The target is a DUF3293 domain-containing protein from Chitinibacteraceae.

Target sequence: MDAVERQRLEAAYRATRYVVPALQLGLRIGRRHPDLDAVLQQHGVVAWAFVSAANPRSVALCEHENRARHQNLTDTLAQCGVTWFDGIGEPLDAGWAPESSALVLGVSAERATQLGHDFDQYAVVFGELGGAAQLLWCVPVMGGGRI

Starting minibinder sequence: NNNNKPIPALFADFYEIVKREGIEDVEEKHRLFFEFMHERRPDGSFDDLEELFDIYIDWAARVDQ

Modelled complex:
Amino acid sequence: MDAVERQRLEAAYRATRYVVPALQLGLRIGRRHPDLDAVLQQHGVVAWAFVSAANPRSVALCEHENRARHQNLTDTLAQCGVTWFDGIGEPLDAGWAPESSALVLGVSAERATQLGHDFDQYAVVFGELGGAAQLLWCVPVMGGGRI
Amino acid sequence: NNNNKPIPALFADFYEIVKREGIEDVEEKHRLFFEFMHERRPDGSFDDLEELFDIYIDWAARVDQ
Repeated sequence: MDAVERQRLEAAYRATRYVVPALQLGLRIGRRHPDLDAVLQQHGVVAWAFVSAANPRSVALCEHENRARHQNLTDTLAQCGVTWFDGIGEPLDAGWAPESSALVLGVSAERATQLGHDFDQYAVVFGELGGAAQLLWCVPVMGGGRI
Repeated sequence: NNNNKPIPALFADFYEIVKREGIEDVEEKHRLFFEFMHERRPDGSFDDLEELFDIYIDWAARVDQ
């Protein structure tokens, strides 16, 4: 992924609210979320990830395909036995469609990036108890000459 | 017609203007960003322009690295 594409994608990810309706959460990259910290403590975990299976590699798919991909994601999470909640990536740009997603509790940064990679995502949003939400790349981010 | 340009492209366009004009003052960037975004999306299709400016500043700082 070249630097121009990474910069474009980072802008898109940052200009999104990561919503978890059941928990009344609205997460933003670069911010701390005491409400989410309380949820983590209640579940006895120290980290979380916000993951989507929608629009793999940022290529828009139809609603039917994205719904099928989301079902595959939630089936995977259920099989792993992790705690998760339905999420929605809501762009600040009203002209862009929200993306079905999941808030996943109790996963490491490595597991979170692997999960995003397995669903062909460029990045996931990740955080630790007491920390700010951050963007983690699921693909190599480097200057030219690498795949 | 200006509703078709997505936020990442608008951020990139504004960033290039700031670099070309050598603008360093944050309050000047804030004023110009609001004018720039209103010019491109006069219908107000953005949820929160103050929030978008804060996001732009964080994003631009990472681009500068």

All structures and binding changes here are computed rather than measured, and reflect how a prediction rates each variant's interface.

## Trial 1: Trp59Phe

Q: In the binder's third helix, Trp59 rests against target Glu10 and Ala11 and hydrogen-bonds to the backbone of target Gln7. What does Trp59Phe do?

A: It brings a large predicted loss, with no reliable placement on the target. Phenylalanine is smaller and lacks the ring NH that donates the hydrogen bond, and either difference may matter.

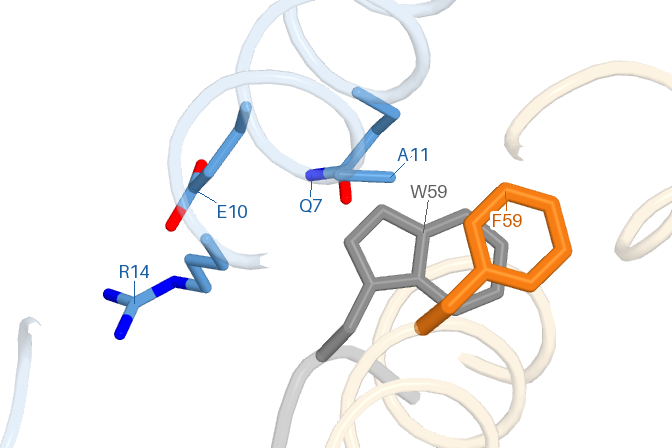
Trp59Phe, with the old side chain gray, the new one orange, and target Gln7, Glu10, Ala11 and Arg14 blue. Dashes in these pictures mark polar contacts in a single prediction; the text follows the consensus of the predictions, so the two can differ.

## Trial 2: Asp48Leu

Q: Binder Asp48, also in the third helix, only grazes target Arg17. How does Asp48Leu compare with the parent sequence?

A: It ranks far lower, and its bound arrangement is uncertain. The edit removes a negative charge, but so faint a contact does not explain the drop.

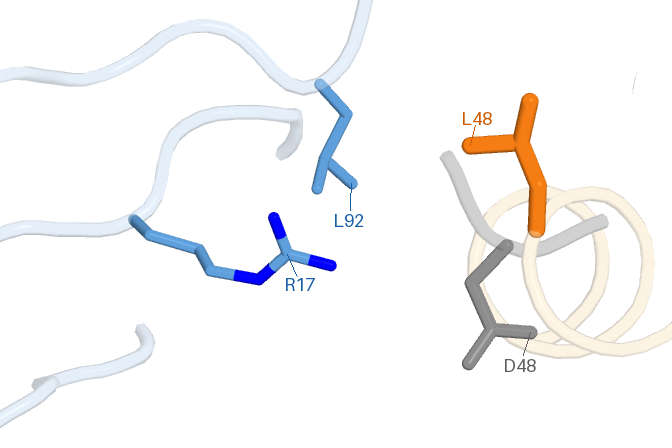
Asp48Leu, overlaid on the parent's pose, near target Arg17 and Leu92.

## Trial 3: Ile7Leu

Q: Ile7, in the binder's first helix, touches target Ala15, Leu92 and Asp93. What follows from Ile7Leu, which moves the side chain's branch point?

A: The edit is predicted to weaken binding, and no dependable complex emerges. Since both residues are hydrophobic and equal in size, shape probably matters beside these target loops.

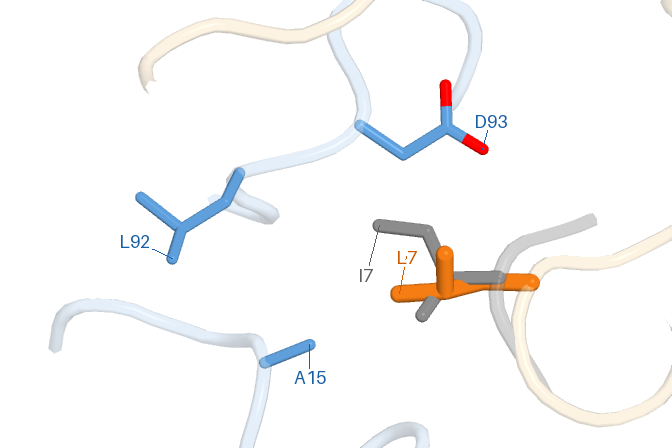
Ile7Leu with target Ala15, Leu92 and Asp93.

## Trial 4: Ile55Gln

Q: Ile55, in the binder's third helix, lies against target Arg14, Ala15 and Arg28. How does Ile55Gln fare?

A: It scores far below the parent sequence and cannot be placed with confidence. Alanine and the carbon stems of arginines can form a nonpolar patch, which likely suits isoleucine better than a polar amide.

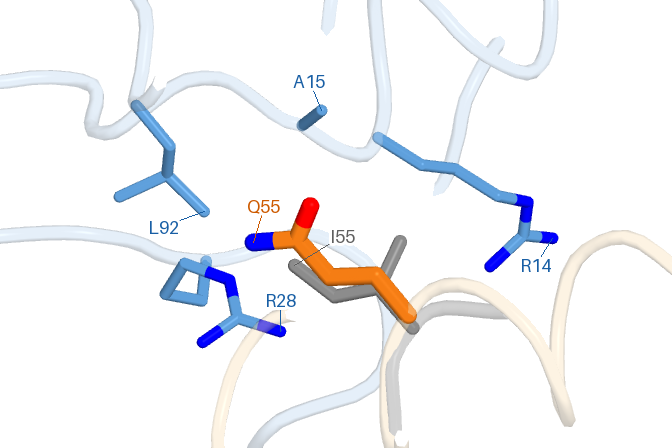
Ile55Gln, overlaid on the parent's pose, among target Arg14, Ala15, Arg28 and Leu92.

## Trial 5: Ile7Val/Pro8Val/Asp54Glu

Q: Binder Ile7 meets target Ala15, Leu92 and Asp93, and its neighbor Pro8 meets target Arg8, Ala11 and Ala12. Binder Asp54, in the third helix, has no steady partner. What comes of Ile7Val/Pro8Val/Asp54Glu?

A: The predicted loss is large, and the binding geometry is unresolved. Disturbed packing along the first helix is plausible, but no single edit can be blamed.

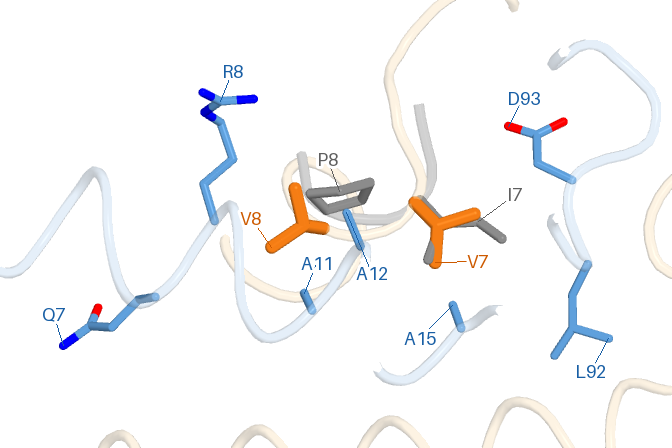
Ile7Val/Pro8Val, overlaid on the parent's pose, with target Arg8, Ala11, Ala12, Ala15, Leu92 and Asp93.

## Trial 6: Trp59His

Q: Binder Trp59 covers target Glu10 and Ala11 while bonding to the Gln7 backbone. Where does Trp59His rank?

A: Lower than the parent sequence, with no trustworthy placement, though the loss is milder than with phenylalanine. Histidine can still donate a hydrogen bond, but may be too short and polar to cover this surface.

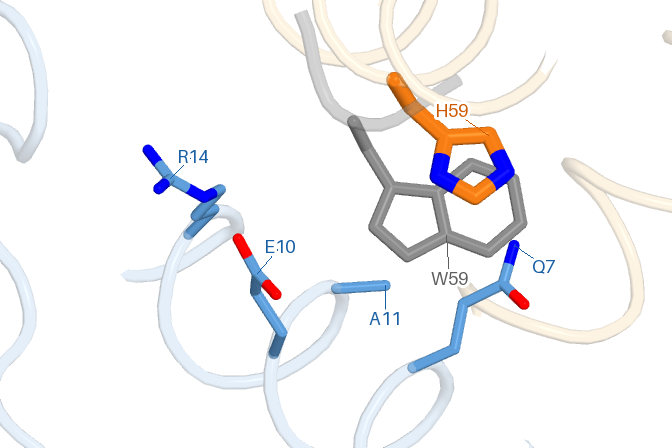
Trp59His with target Gln7, Glu10, Ala11 and Arg14.

## Trial 7: Ala12Ile

Q: The binder's own Ala12, in the first helix, makes no consistent contact with the target. What is the effect of Ala12Ile?

A: It gives a predicted gain, and this variant becomes the parent sequence. Ile12 reaches target Arg8, probably adding nonpolar contact that alanine is too short to make. Elsewhere, binder Pro6 leaves target Trp96, binder Ile7 leaves target Ala15, and binder Arg62 approaches the like-charged target Arg6.

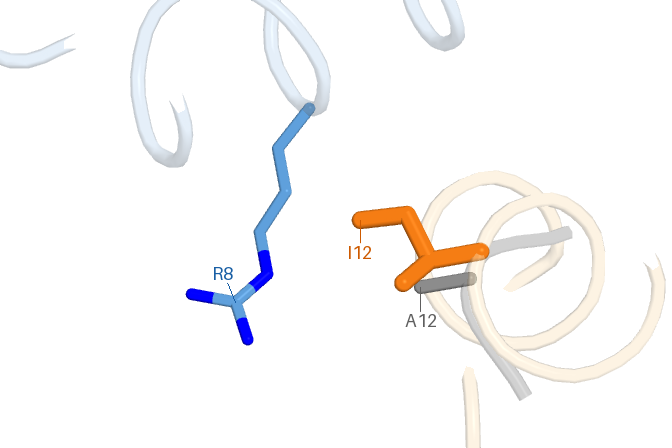
Ala12Ile beside target Arg8.

## Trial 8: Pro8Gln

Q: Binder Pro8 sits against Arg8, Ala11 and Ala12 on a target helix. How does Pro8Gln change things?

A: It is predicted to diminish binding. Gln8 keeps target Arg8 and Ala12 but loses Ala11, suggesting that a compact ring fits the small alanines better than a flexible polar chain.

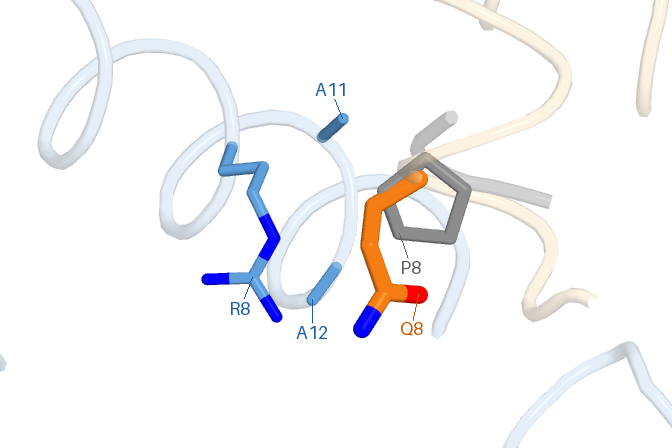
Pro8Gln with target Arg8, Ala11 and Ala12.

## Trial 9: Trp59Phe

Q: With Ile12 in the binder, Trp59 touches target Arg14 as well as Glu10 and Ala11, and still bonds to the Gln7 backbone. What does Trp59Phe do here?

A: It scores far below the parent sequence. Phe59 touches target Gln7, Glu10 and Ala11, but loses the hydrogen bond and the reach to Arg14, both likely contributors. Other contacts shift too: binder Pro6 regains target Trp96, for example, while binder Ser45 loses a backbone hydrogen bond with target Ala94.

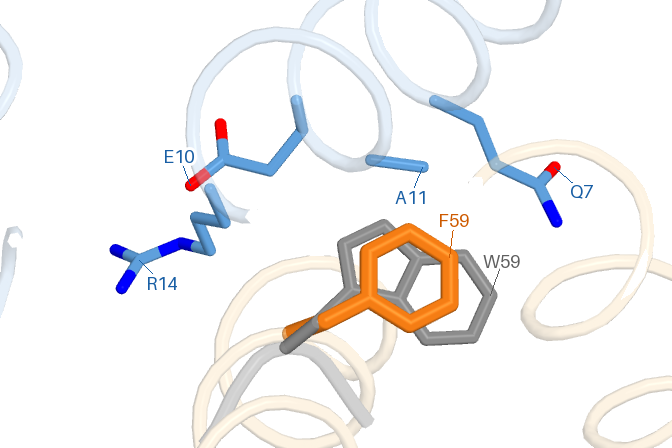
Trp59Phe beside target Gln7, Glu10, Ala11 and Arg14.

## Trial 10: Trp59Asp

Q: Binder Trp59 spans target Gln7, Glu10, Ala11 and Arg14. What happens when Trp59Asp puts an acid there?

A: Predicted binding falls sharply, leaving no well-defined complex. Aspartate presumably gives up most of the packing surface, and target Glu10 may repel it.

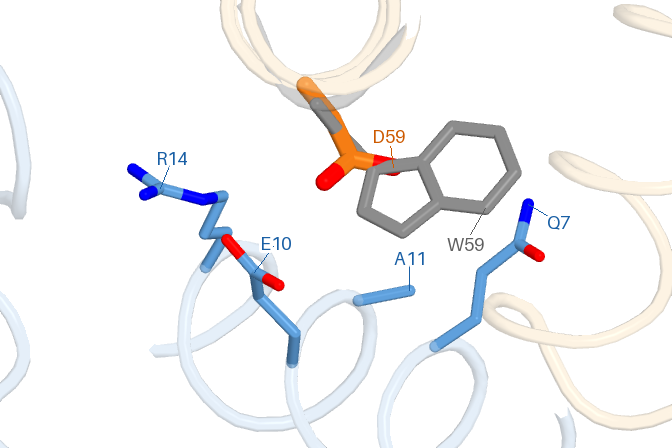
Trp59Asp with target Gln7, Glu10, Ala11 and Arg14.

## Trial 11: Pro8Leu

Q: Pro8Leu puts a larger hydrophobic residue where binder Pro8 meets target Arg8, Ala11 and Ala12. How does it rank?

A: Far lower, with the binder's position in doubt. Taken with glutamine, this suggests that the spot favors proline's small size or its rigid backbone.

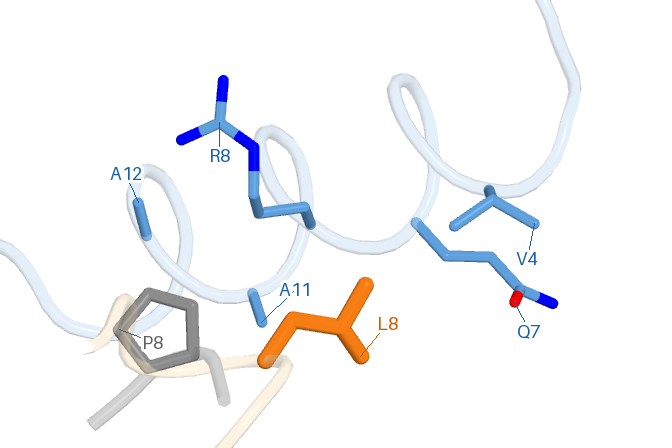
Pro8Leu with target Val4, Gln7, Arg8, Ala11 and Ala12.

## Trial 12: Ile55Trp

Q: Binder Ile55 contacts target Arg14, Ala15 and Arg28. What does the broad aromatic ring of Ile55Trp bring?

A: A large predicted loss, and no convincing bound structure. The ring may be too bulky for the space that isoleucine fills.

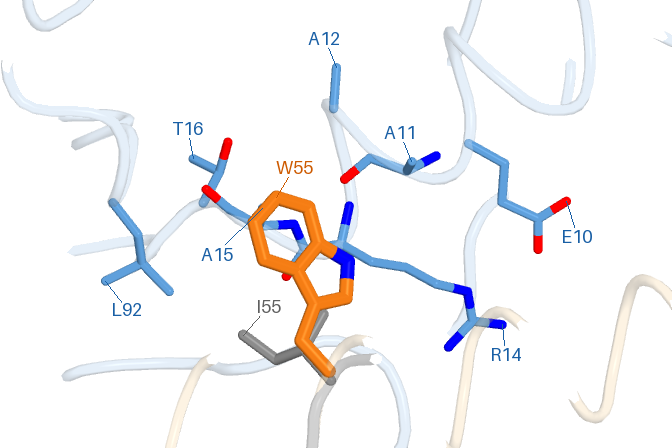
Ile55Trp, overlaid on the parent's pose, near target Ala11, Arg14, Ala15 and Leu92.

## Trial 13: Asp54Glu/Trp59Met/Arg62Val

Q: Along the binder's third helix, Asp54 brushes target Arg31, and Trp59 spans target Gln7, Glu10, Ala11 and Arg14. Binder Arg62 forms a salt bridge with target Glu10, close to target Arg6 and Arg14. How does Asp54Glu/Trp59Met/Arg62Val compare?

A: It scores about level with the parent sequence, which is retained. Glu54 forms a salt bridge with target Arg31, Met59 lies along target Glu10, Ala11 and Arg14 without the hydrogen bond, and Val62 touches target Glu10. Several contacts elsewhere rearrange. Methionine's long nonpolar chain may partly substitute for tryptophan, though gains and losses among the edits could be cancelling.

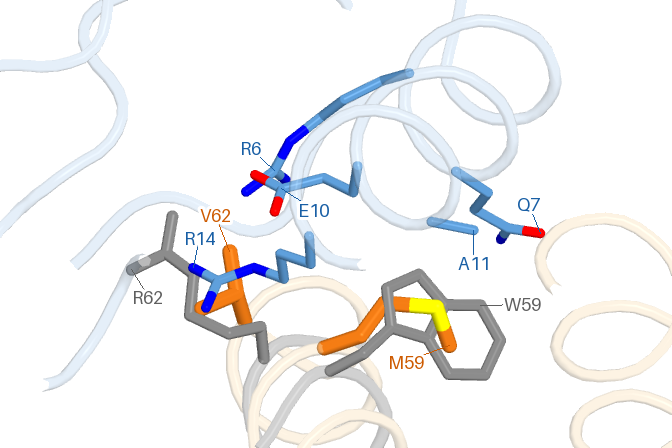
Trp59Met/Arg62Val with target Arg6, Gln7, Glu10, Ala11 and Arg14.

## Trial 14: Arg62Val

Q: Binder Arg62 pairs with target Glu10 and lies near target Arg6 and Arg14. What does Arg62Val do alone?

A: It is predicted to strengthen binding and joins Ala12Ile in the parent sequence. Val62 only skims target Glu10 and Arg14, while binder Ile7 picks up target Leu92. Relief from charge repulsion probably outweighs the lost salt bridge. The result also implies that Asp54Glu and Trp59Met together offset this benefit in the previous trial.

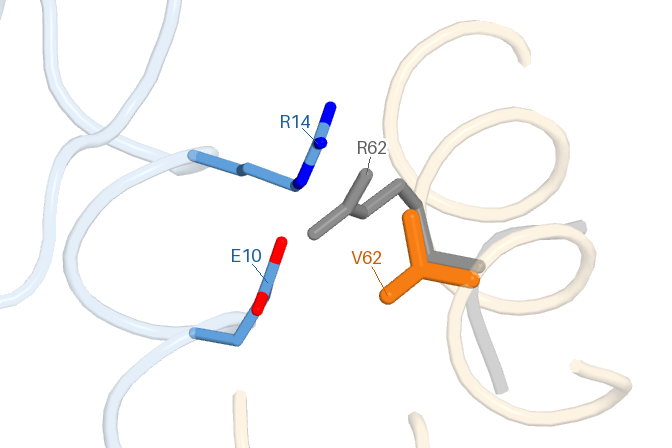
Arg62Val near target Glu10 and Arg14.

## Trial 15: Phe11Ala/Phe46Ile/Trp59Val

Q: Binder Phe11, in the first helix, lightly touches target Ala11, and binder Phe46, in the third, grazes target Leu92. Binder Trp59 still spans target Gln7, Glu10, Ala11 and Arg14. What results from Phe11Ala/Phe46Ile/Trp59Val?

A: The variant ranks far lower, and its placement is unreliable. Losing Trp59 is a likely cause given the earlier single edits, but the phenylalanines may also support the binder's fold, and the effects cannot be separated.

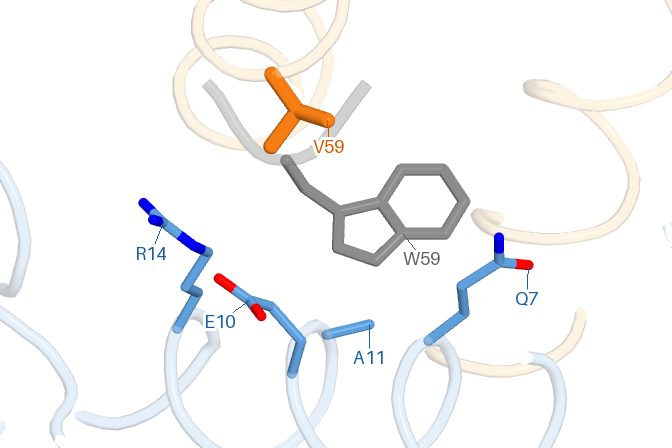
Trp59Val, overlaid on the parent's pose, with target Gln7, Glu10, Ala11 and Arg14.

## Trial 16: Ala9Asp/Phe46Asp/Asp48Leu

Q: Binder Ala9, in the first helix, and Asp48 currently have no steady target partners, while binder Phe46 grazes target Leu92. How does Ala9Asp/Phe46Asp/Asp48Leu fare?

A: It is predicted to boost binding, and all three edits enter the parent sequence. Asp9 lies against target Arg8 and forms a salt bridge with it, Asp46 makes no lasting contact, and Leu48 brushes target Leu92. The salt bridge is a plausible contributor, but no variant isolates it. Asp48Leu alone scores very poorly in trial 2, so its effect seems to depend on the surrounding sequence.

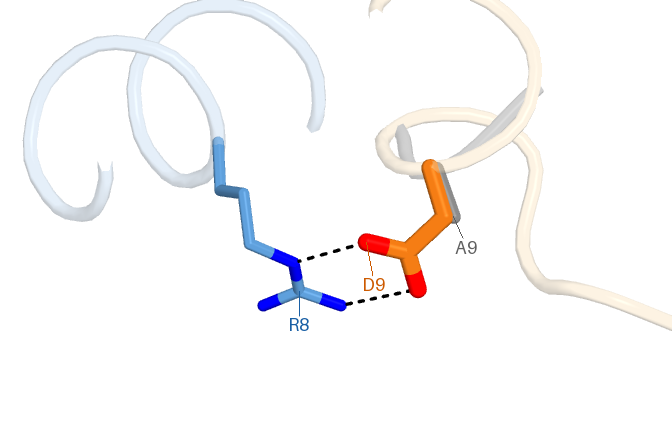
Ala9Asp beside target Arg8.

## Trial 17: Glu51Arg

Q: Glu51, in the binder's third helix, forms a salt bridge with Arg17 on a target strand and touches target Leu92. What does Glu51Arg do?

A: It causes a large predicted loss, with no clear binding mode. Reversing the charge likely turns attraction to target Arg17 into repulsion, with target Arg28 also nearby.

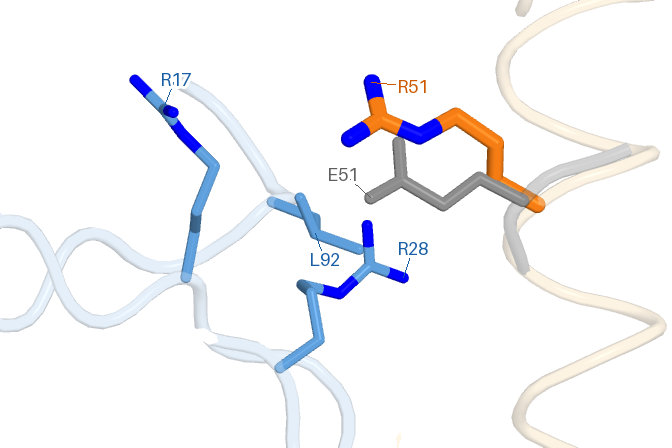
Glu51Arg with target Arg17, Arg28 and Leu92.

## The design and its interface

The best design comes from trial 16. It carries Ala9Asp/Ala12Ile/Phe46Asp/Asp48Leu/Arg62Val, ranks far above the start and has a confidently predicted interface.

Final sequence: NNNNKPIPDLFIDFYEIVKREGIEDVEEKHRLFFEFMHERRPDGSDDLLEELFDIYIDWAAVVDQ

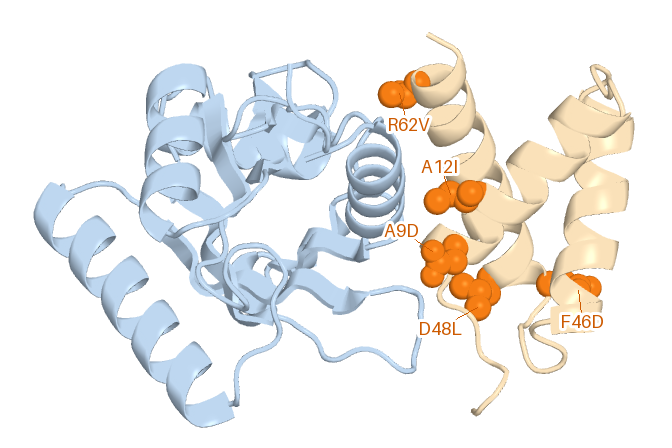
The whole final complex, with the target pale blue, the binder pale orange and side chains that differ from the start as orange spheres.

On the binder's third helix, the predictions favor tryptophan at 59, covering target Glu10, Ala11 and Arg14 and bonding to the Gln7 backbone. They also favor a medium-sized hydrophobic residue, isoleucine, at 55 against target Arg14, Ala15 and Arg28, and an acid at 51 facing target Arg17.

On the first helix, they favor isoleucine at 7 beside target Asp93, compact proline at 8 against target Ala11 and Ala12, and isoleucine at 12 reaching target Arg8. Aspartate at 9 pairs with the same arginine, though it is tested only in combination. Binder Pro6, Arg41, Leu52 and Val63 complete the modelled interface, meeting target Trp96, Asp93, Leu92 and Gln7 respectively, but no trial probes them.

The predictions disfavor shrinking binder Trp59, lengthening the side chain at 8, making 55 polar or bulky, and placing positive charge at 51 or 62, close to the target's arginines.